# Reading the interface between an antibody Fv and a CHY-type domain protein

The starting design is an antibody Fv modelled against a CHY-type domain-containing protein from Actinomycetes.

Target: MADPLIGGVGCPHWSTSRDIVAIRFHCCGRTYPCLHCHDEAEGHRIVTWPRALFDTGDAVLCRACGHWMTVQAYLDSGSCCPGCAASFNPGCSRHAHLYFDVDGV

Starting design: VH: EVQLVQSGAEVKKPGSSVKVSCKASGGTSTDYADSWVRQAPGQGLEWMGVIGTINGFINYAQKFQGRVTITADESTSTAYMELSSLRSEDTAVYYCARNLDYYSEESPGYWGQGTLVTVSS VL: NFMLTQPHSVSESPGKTVTISCTRSSGRVLYYSVQWYQQRPGSAPTTVIYEEDLRLSGVPDRFSGSIDSSSNSASLTISGLKTEDEADYYCQSYSSKTKTAVFGGGTKLTVL

Binder residues are tagged VH or VL, and untagged residues belong to the target. Numbering is sequential along each chain, not by an antibody scheme.

The VL loops lie along the target's C-terminal stretch, from Arg94 to Val105. VH meets another patch, with CDR-H2 against Asp39, His44 and Arg45, and CDR-H3 against Leu35 and His36.

All structures and outcomes here are computed predictions, not measurements. Each variant is compared with the baseline, the best design so far.

## VH p.Asn55Leu and VL p.Ser96Val

In which direction do these swaps push predicted binding?

Prediction: Downward, so the starting design remains the baseline.

VH Asn55 hydrogen-bonds to the backbone of target His44, while VL Ser96 bonds to Asp101, Val102 and Asp103. Leucine and valine cannot make side-chain hydrogen bonds, which may explain the decline, but the variant cannot be placed reliably on the target.

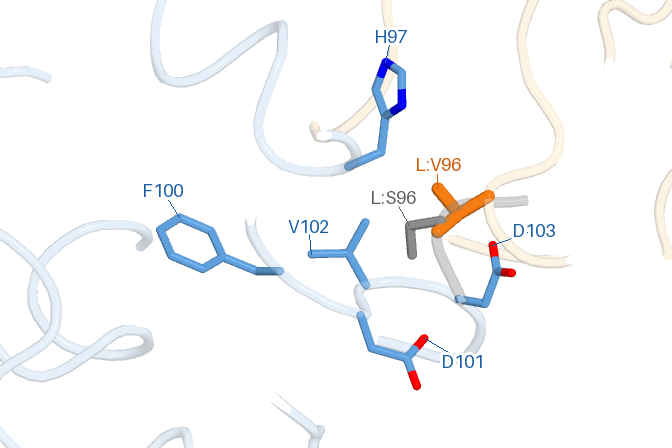
VL p.Ser96Val beside target His97 and Phe100 to Asp103, with the old side chain gray, the new one orange and target residues blue. These views use one predicted model apiece and draw its polar contacts as dashes; the text counts only contacts that most of the models share.

## VH p.Asn55Gln and VL p.Glu52Trp

Suppose these swaps are introduced. What happens to modelled binding?

Prediction: It probably weakens, and neither swap is kept.

Glutamine lengthens the VH side chain that bonds to target His44. Tryptophan replaces VL Glu52, a salt-bridge partner of Arg94, with a bulky neutral ring. Either could disturb the fit, but the new contacts are too uncertain to tell.

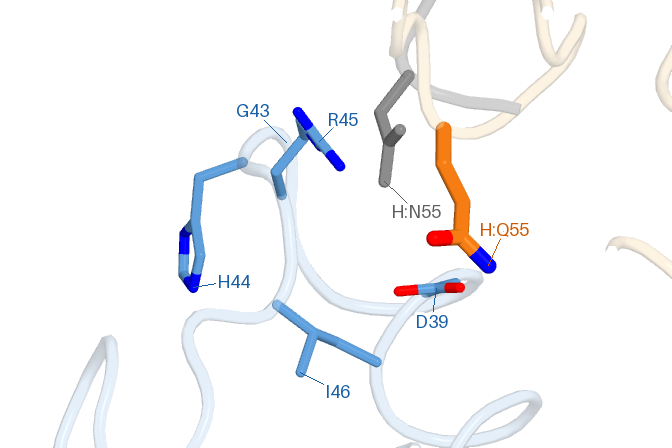
VH p.Asn55Gln, laid onto the baseline's pose, near target Asp39, His44 and Arg45.

## VL p.Tyr32Phe and VL p.Lys97Arg

True or false: this pair boosts predicted affinity.

Prediction: True, affinity goes up, and the variant becomes the baseline.

VL Lys97 offers only a backbone hydrogen bond to target Asp103. Arginine keeps it and adds salt bridges to Asp101 and Asp103, as suits a broad, positively charged group. VL Phe32 gives up tyrosine's hydrogen bonds but still rests against His97 and Val102, and VL Gly27 gains a backbone bond to Asp103. The salt bridges plausibly help, though the swaps are not separated here.

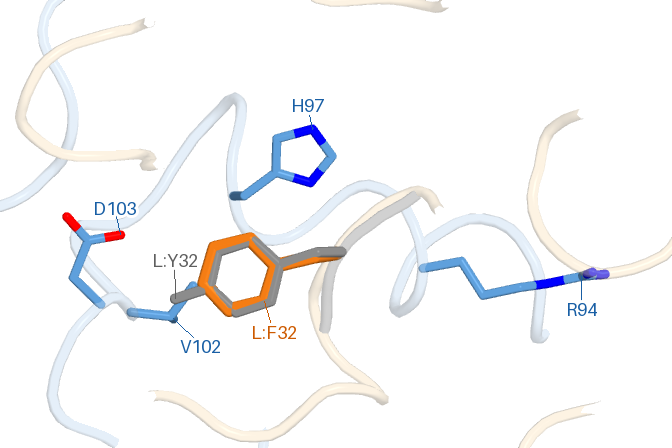
VL p.Tyr32Phe among target Arg94, His97, Val102 and Asp103.

## VL p.Arg97Tyr

How does predicted binding shift if the binder takes on this swap?

Prediction: It likely weakens, so arginine stays.

Tyrosine still touches target Asp103 and keeps the backbone bond, but both salt bridges disappear. A new backbone bond between VL Lys-free CDR-L1 and the target, joining VL Arg28 to Val105, does not make up the difference. This lone swap suggests that the acidic patch favors a positive partner.

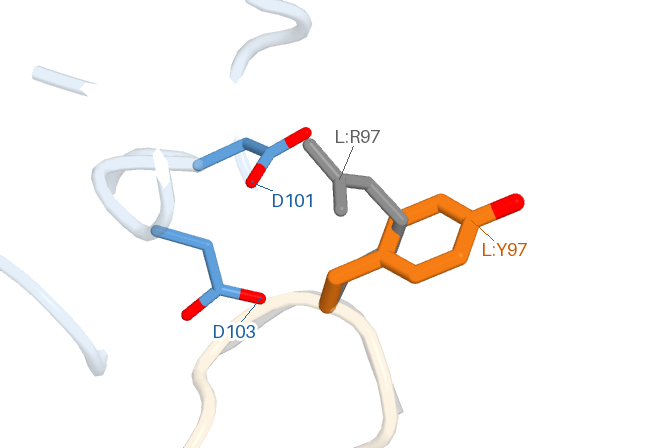
VL p.Arg97Tyr beside target Asp101 and Asp103.

## VH p.Glu105Gln and VH p.Pro108Ile

Which way do these CDR-H3 swaps move modelled binding?

Prediction: Sharply downward, and both are dropped.

VH Glu105 lies against target Leu98, while VH Pro108 has no lasting target contact. Losing a charge or proline's rigidity might reshape the loop, but without a dependable pose the contacts do not explain the drop.

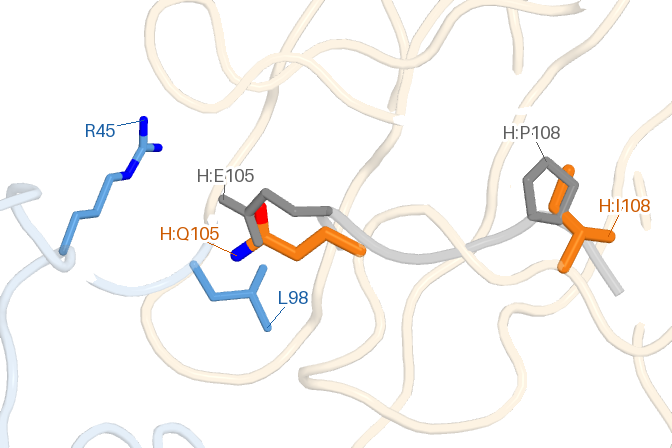
VH p.Glu105Gln and VH p.Pro108Ile with target Arg45 and Leu98.

## VH p.Ile54Arg and VL p.Ser96Tyr

Suppose the binder carries this pair. What becomes of its predicted binding?

Prediction: It probably weakens greatly, and the baseline stands.

VH Ile54 sits against target Asp39, and VL Ser96 nestles by His97 while bonding to Val102 and Asp103. Both replacements are larger, so crowding is a reasonable guess, although the variant's placement is unresolved.

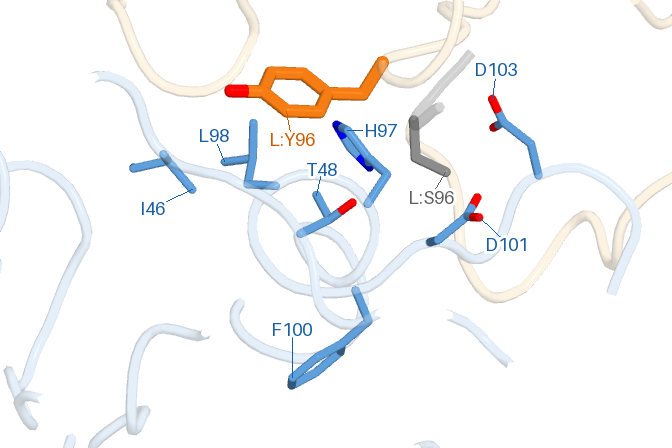
VL p.Ser96Tyr near target Ile46, His97, Phe100 and Asp103.

## VL p.Arg28Lys and VL p.Glu52Ser

True or false: these swaps raise computed affinity.

Prediction: True, it rises, and both join the baseline.

VL Lys28 lies against target Val105 just as arginine does. VL Ser52 loses the salt bridge to Arg94 and only grazes it. Elsewhere, VL Arg24 gains a salt bridge to Asp103, and the backbone of VL Leu30 bonds to Ser93 and Arg94. Better seating of CDR-L1 may outweigh the lost charge pair.

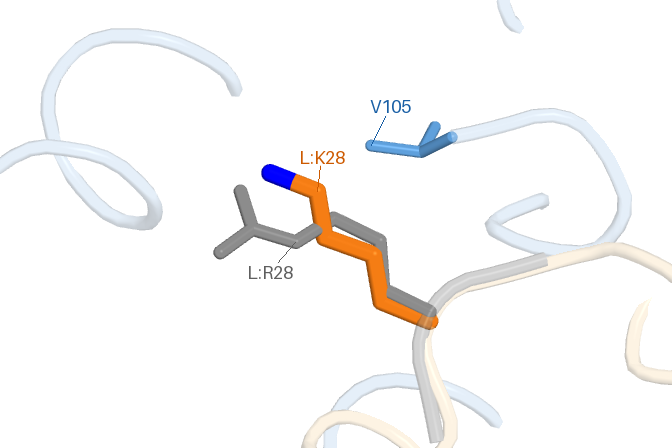
VL p.Arg28Lys beside target Val105.

## VH p.Glu106Asn and VL p.Leu30Glu

How does modelled binding respond to these swaps?

Prediction: It probably does not shift, and the baseline is unchanged.

Neither side chain at VH position 106 holds a steady contact with the target. VL Glu30 only brushes Ser93 and Arg94, where VL Leu30 makes backbone hydrogen bonds. The contacts do not explain why that loss is tolerated.

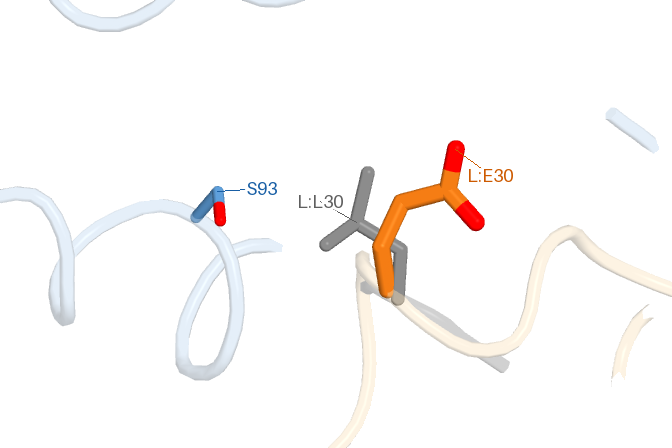
VL p.Leu30Glu beside target Ser93.

## VH p.Tyr102Asn and VL p.Phe32Tyr

In which direction does this pair push computed binding?

Prediction: Nowhere; it stays about level, and neither swap is adopted.

Restoring the hydroxyl at VL position 32 restores hydrogen bonds to target Val102 and Asp103. Meanwhile, VL Gly27 loses its backbone bond to Asp103, and VH position 102 loses a faint contact with His36. These gains and losses may cancel.

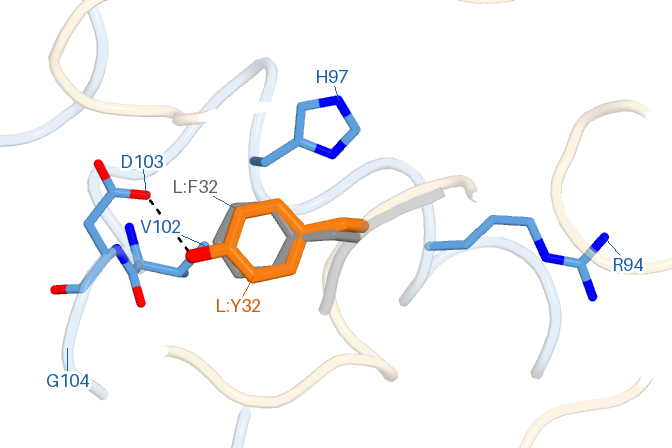
VL p.Phe32Tyr among target His97, Val102 and Asp103.

## VH p.Ile58Phe and VL p.Phe32Asn

Suppose both swaps are made. What happens to predicted binding?

Prediction: It probably falls steeply, so both are discarded.

VH Ile58 bonds to target Arg45 through its backbone, and the VL Phe32 ring covers His97 and Val102. Small, polar asparagine seems a poor substitute for that ring, but no trustworthy pose emerges and either swap could contribute.

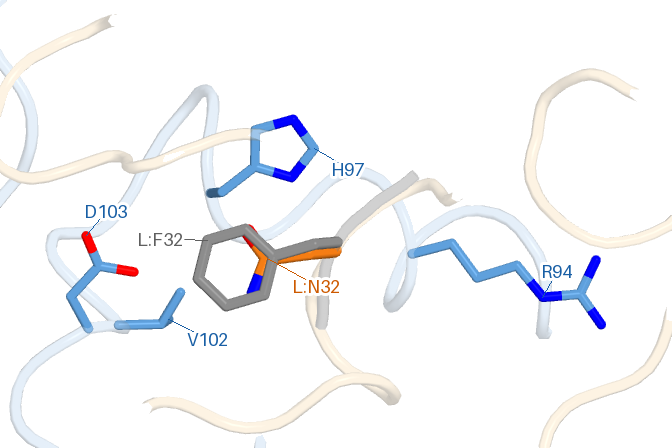
VL p.Phe32Asn with target Arg94, His97, Val102 and Asp103.

## VH p.Asn55Tyr and VL p.Phe32Leu

True or false: this pair improves expected affinity.

Prediction: False; affinity goes far down, and the baseline holds.

In the baseline, VH Asn55 touches target Gly43 and hydrogen-bonds to Asp39 and the His44 backbone. Tyrosine may be too large there, while leucine lacks the flat face that VL Phe32 offers His97. Both ideas remain tentative because the variant has no reliable binding position.

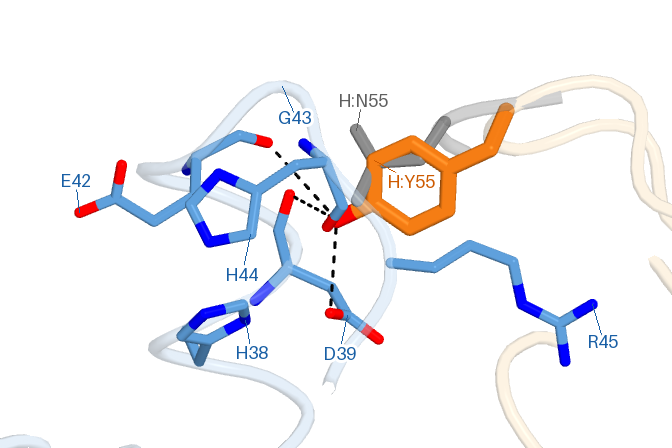
VH p.Asn55Tyr near target Asp39, Gly43 and His44.

## VL p.Ser33Val and VL p.Ser95Ala

How does predicted binding shift when these serines are replaced?

Prediction: It probably strengthens, and this variant is the new baseline.

VL Val33 keeps the backbone-to-backbone bond with target Arg94 and trades serine's side-chain bond for packing against that residue. VL Ala95 loses a hydrogen bond to Asp103. VL Glu51 gains a salt bridge to Arg94 as VL Arg24 loses its own to Asp103. A snugger fit around Arg94 may account for the net gain.

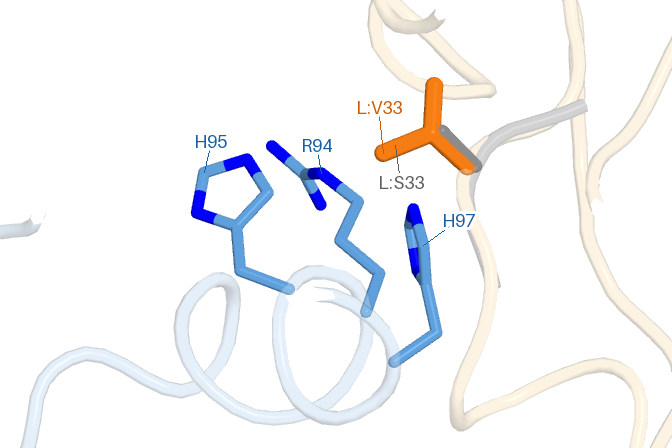
VL p.Ser33Val beside target Arg94, His95 and His97.

## VH p.Ile58Thr

Which way does this swap push modelled binding?

Prediction: Upward, and threonine is carried forward.

VH Ile58 by now scarcely reaches target Arg45, whereas VH Thr58 makes a backbone hydrogen bond to it. VH Phe57 gains contact with His44, although VH Asn55 loses its bond there. Since the new bond does not use threonine's hydroxyl, the benefit may come from CDR-H2 settling differently.

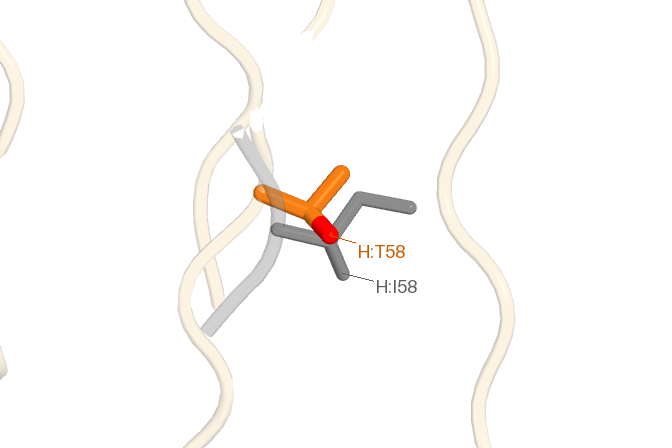
VH p.Ile58Thr, with no target residue close enough to be drawn.

## VL p.Phe32Met and VL p.Lys99Tyr

Suppose these swaps enter the binder. What happens to computed binding?

Prediction: It probably weakens a great deal, and neither is retained.

Methionine still touches target His97 and Val102. VL Tyr99 keeps lysine's contact with Ile46 and bond to the Leu98 backbone, and adds packing against Leu98. The losses lie elsewhere: VL Leu30 no longer bonds to Ser93 or Arg94, and VL Glu51 loses its salt bridge. A loosened hold around Arg94 may be the cause.

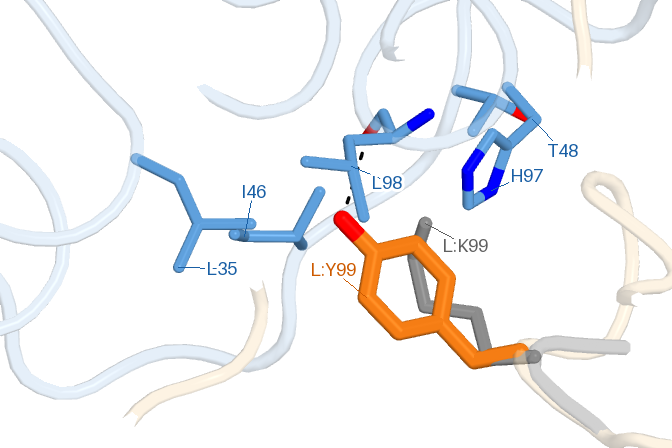
VL p.Lys99Tyr near target Ile46, His97 and Leu98.

## VL p.Phe32Asn

True or false: this swap alone boosts predicted affinity.

Prediction: False; affinity drops sharply, so phenylalanine stays.

Asparagine touches target His97 but no longer Val102. Backbone bonds from VL Leu30 to Ser93 and Arg94, and from VL Val33 to Arg94, also vanish, while VL Arg24 regains its salt bridge to Asp103. The ring appears to support its neighbors in the loop as well as making its own contacts.

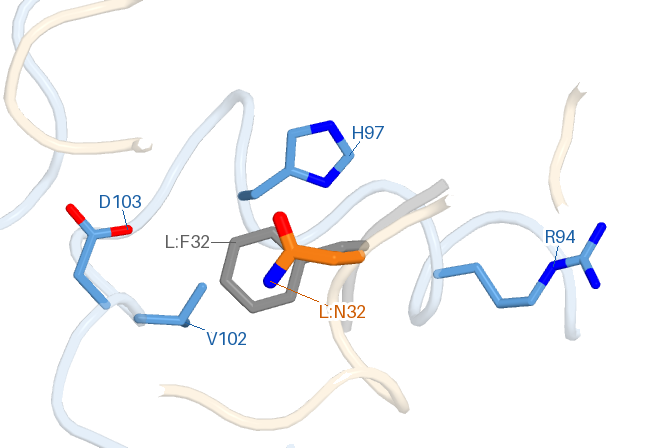
VL p.Phe32Asn among target Arg94, His97, Val102 and Asp103.

## VL p.Val33Gln and VL p.Ser96Asn

How does expected binding change with this pair?

Prediction: It likely becomes much weaker, and the baseline remains.

VL Gln33 touches target Arg94 and His95 but loses valine's backbone bond to Arg94 and contact with His97. VL Asn96 keeps several bonds, yet loses those to the Phe100 backbone and Asp103 side chain. VL Leu30 and VL Lys99 lose hydrogen bonds too, suggesting that the larger side chains displace the loops.

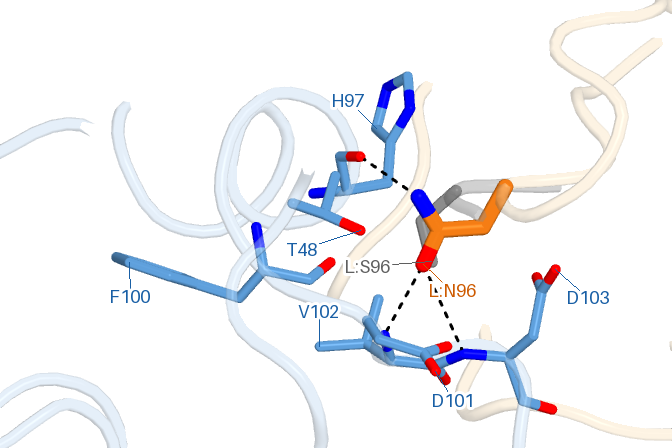
VL p.Ser96Asn near target Thr48, His97, Phe100 and Asp103.

## VL p.Gly27Gln and VL p.Ser96Asn

In which direction do these swaps send predicted binding?

Prediction: Steeply downward, and both are set aside.

VL Gly27 and VL Ser96 both hydrogen-bond to target Asp103 in the baseline. Glycine may allow a backbone shape that glutamine resists, and asparagine may crowd serine's site. The modelled complex is too uncertain to confirm either.

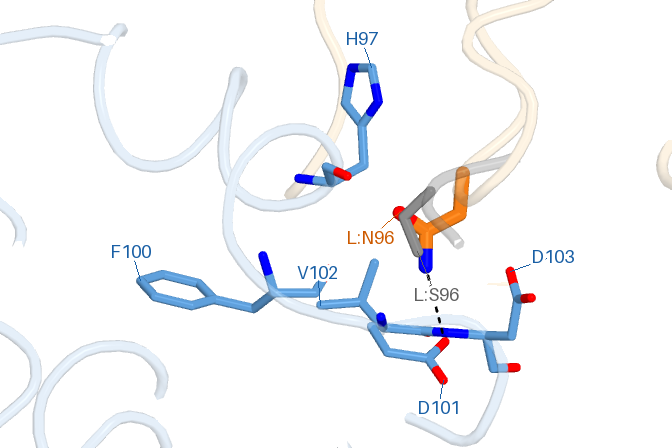
VL p.Ser96Asn beside target His97 and Phe100 to Asp103.

## VH p.Phe57Tyr and VL p.Val33Thr

Suppose these hydroxyl-bearing residues are introduced. What happens to modelled binding?

Prediction: It probably weakens severely, and neither swap is kept.

VH Tyr57 touches only target Arg45, where phenylalanine also covers Gly43 and His44. VL Thr33 still meets Arg94 but loses the backbone bond and the His97 contact. VH Asp31 lets go of His36, and VH Thr58 loses its bond to Arg45. Added polarity may be unwelcome at one or both sites.

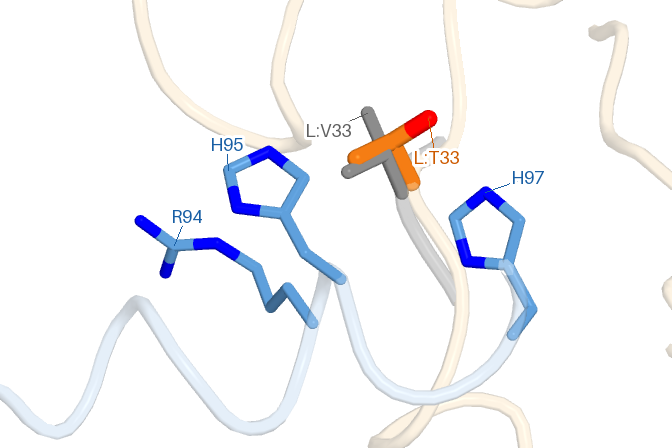
VL p.Val33Thr beside target Arg94, His95 and His97.

## The final design

The best design combines VH p.Ile58Thr with the VL swaps p.Arg28Lys, p.Tyr32Phe, p.Ser33Val, p.Glu52Ser, p.Ser95Ala and p.Lys97Arg. It is predicted to bind far better than the starting design, and its interface is modelled with confidence.

Final design: VH: EVQLVQSGAEVKKPGSSVKVSCKASGGTSTDYADSWVRQAPGQGLEWMGVIGTINGFTNYAQKFQGRVTITADESTSTAYMELSSLRSEDTAVYYCARNLDYYSEESPGYWGQGTLVTVSS VL: NFMLTQPHSVSESPGKTVTISCTRSSGKVLYFVVQWYQQRPGSAPTTVIYESDLRLSGVPDRFSGSIDSSSNSASLTISGLKTEDEADYYCQSYASRTKTAVFGGGTKLTVL

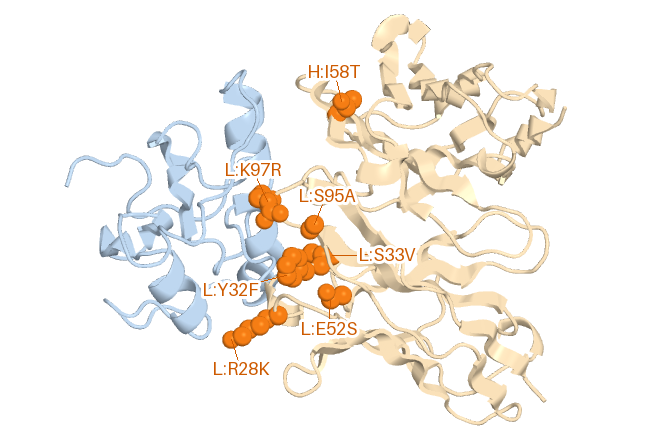
The whole final complex, with the target pale blue, the binder pale orange and side chains that differ from the start as orange spheres.

## What this target wants from a binder

The predictions favor a CDR-L1 seated closely along target Ser93 to His97, held by backbone bonds from VL Leu30, VL Tyr31 and VL Val33. They prefer an aromatic ring at VL position 32, where phenylalanine and tyrosine both appear acceptable. Compact, nonpolar valine seems to suit VL position 33, though that evidence comes from paired swaps.

They also favor complementary charges: VL Arg97 facing target Asp101 and Asp103, and VL Glu51 and VL Asp53 facing Arg94. The acid at VL position 52 is dispensable. Small, hydrogen-bonding VL Ser96 looks worth keeping, since every variant replacing it fares worse, always alongside another swap.

On the VH side, the favored design lays VH Phe57 across target Gly43 to Arg45, with threonine beside it at VH position 58 and VH Ile54 against His36 and Asp39.

The predictions argue against removing the ring at VL position 32 or the charge at VL position 97 and, less directly, against bulk at VL position 96, polarity at VL position 33 or replacing VH Asn55. They favor judging a swap by the whole interface, since a side chain can keep its own contacts while its neighbors lose theirs.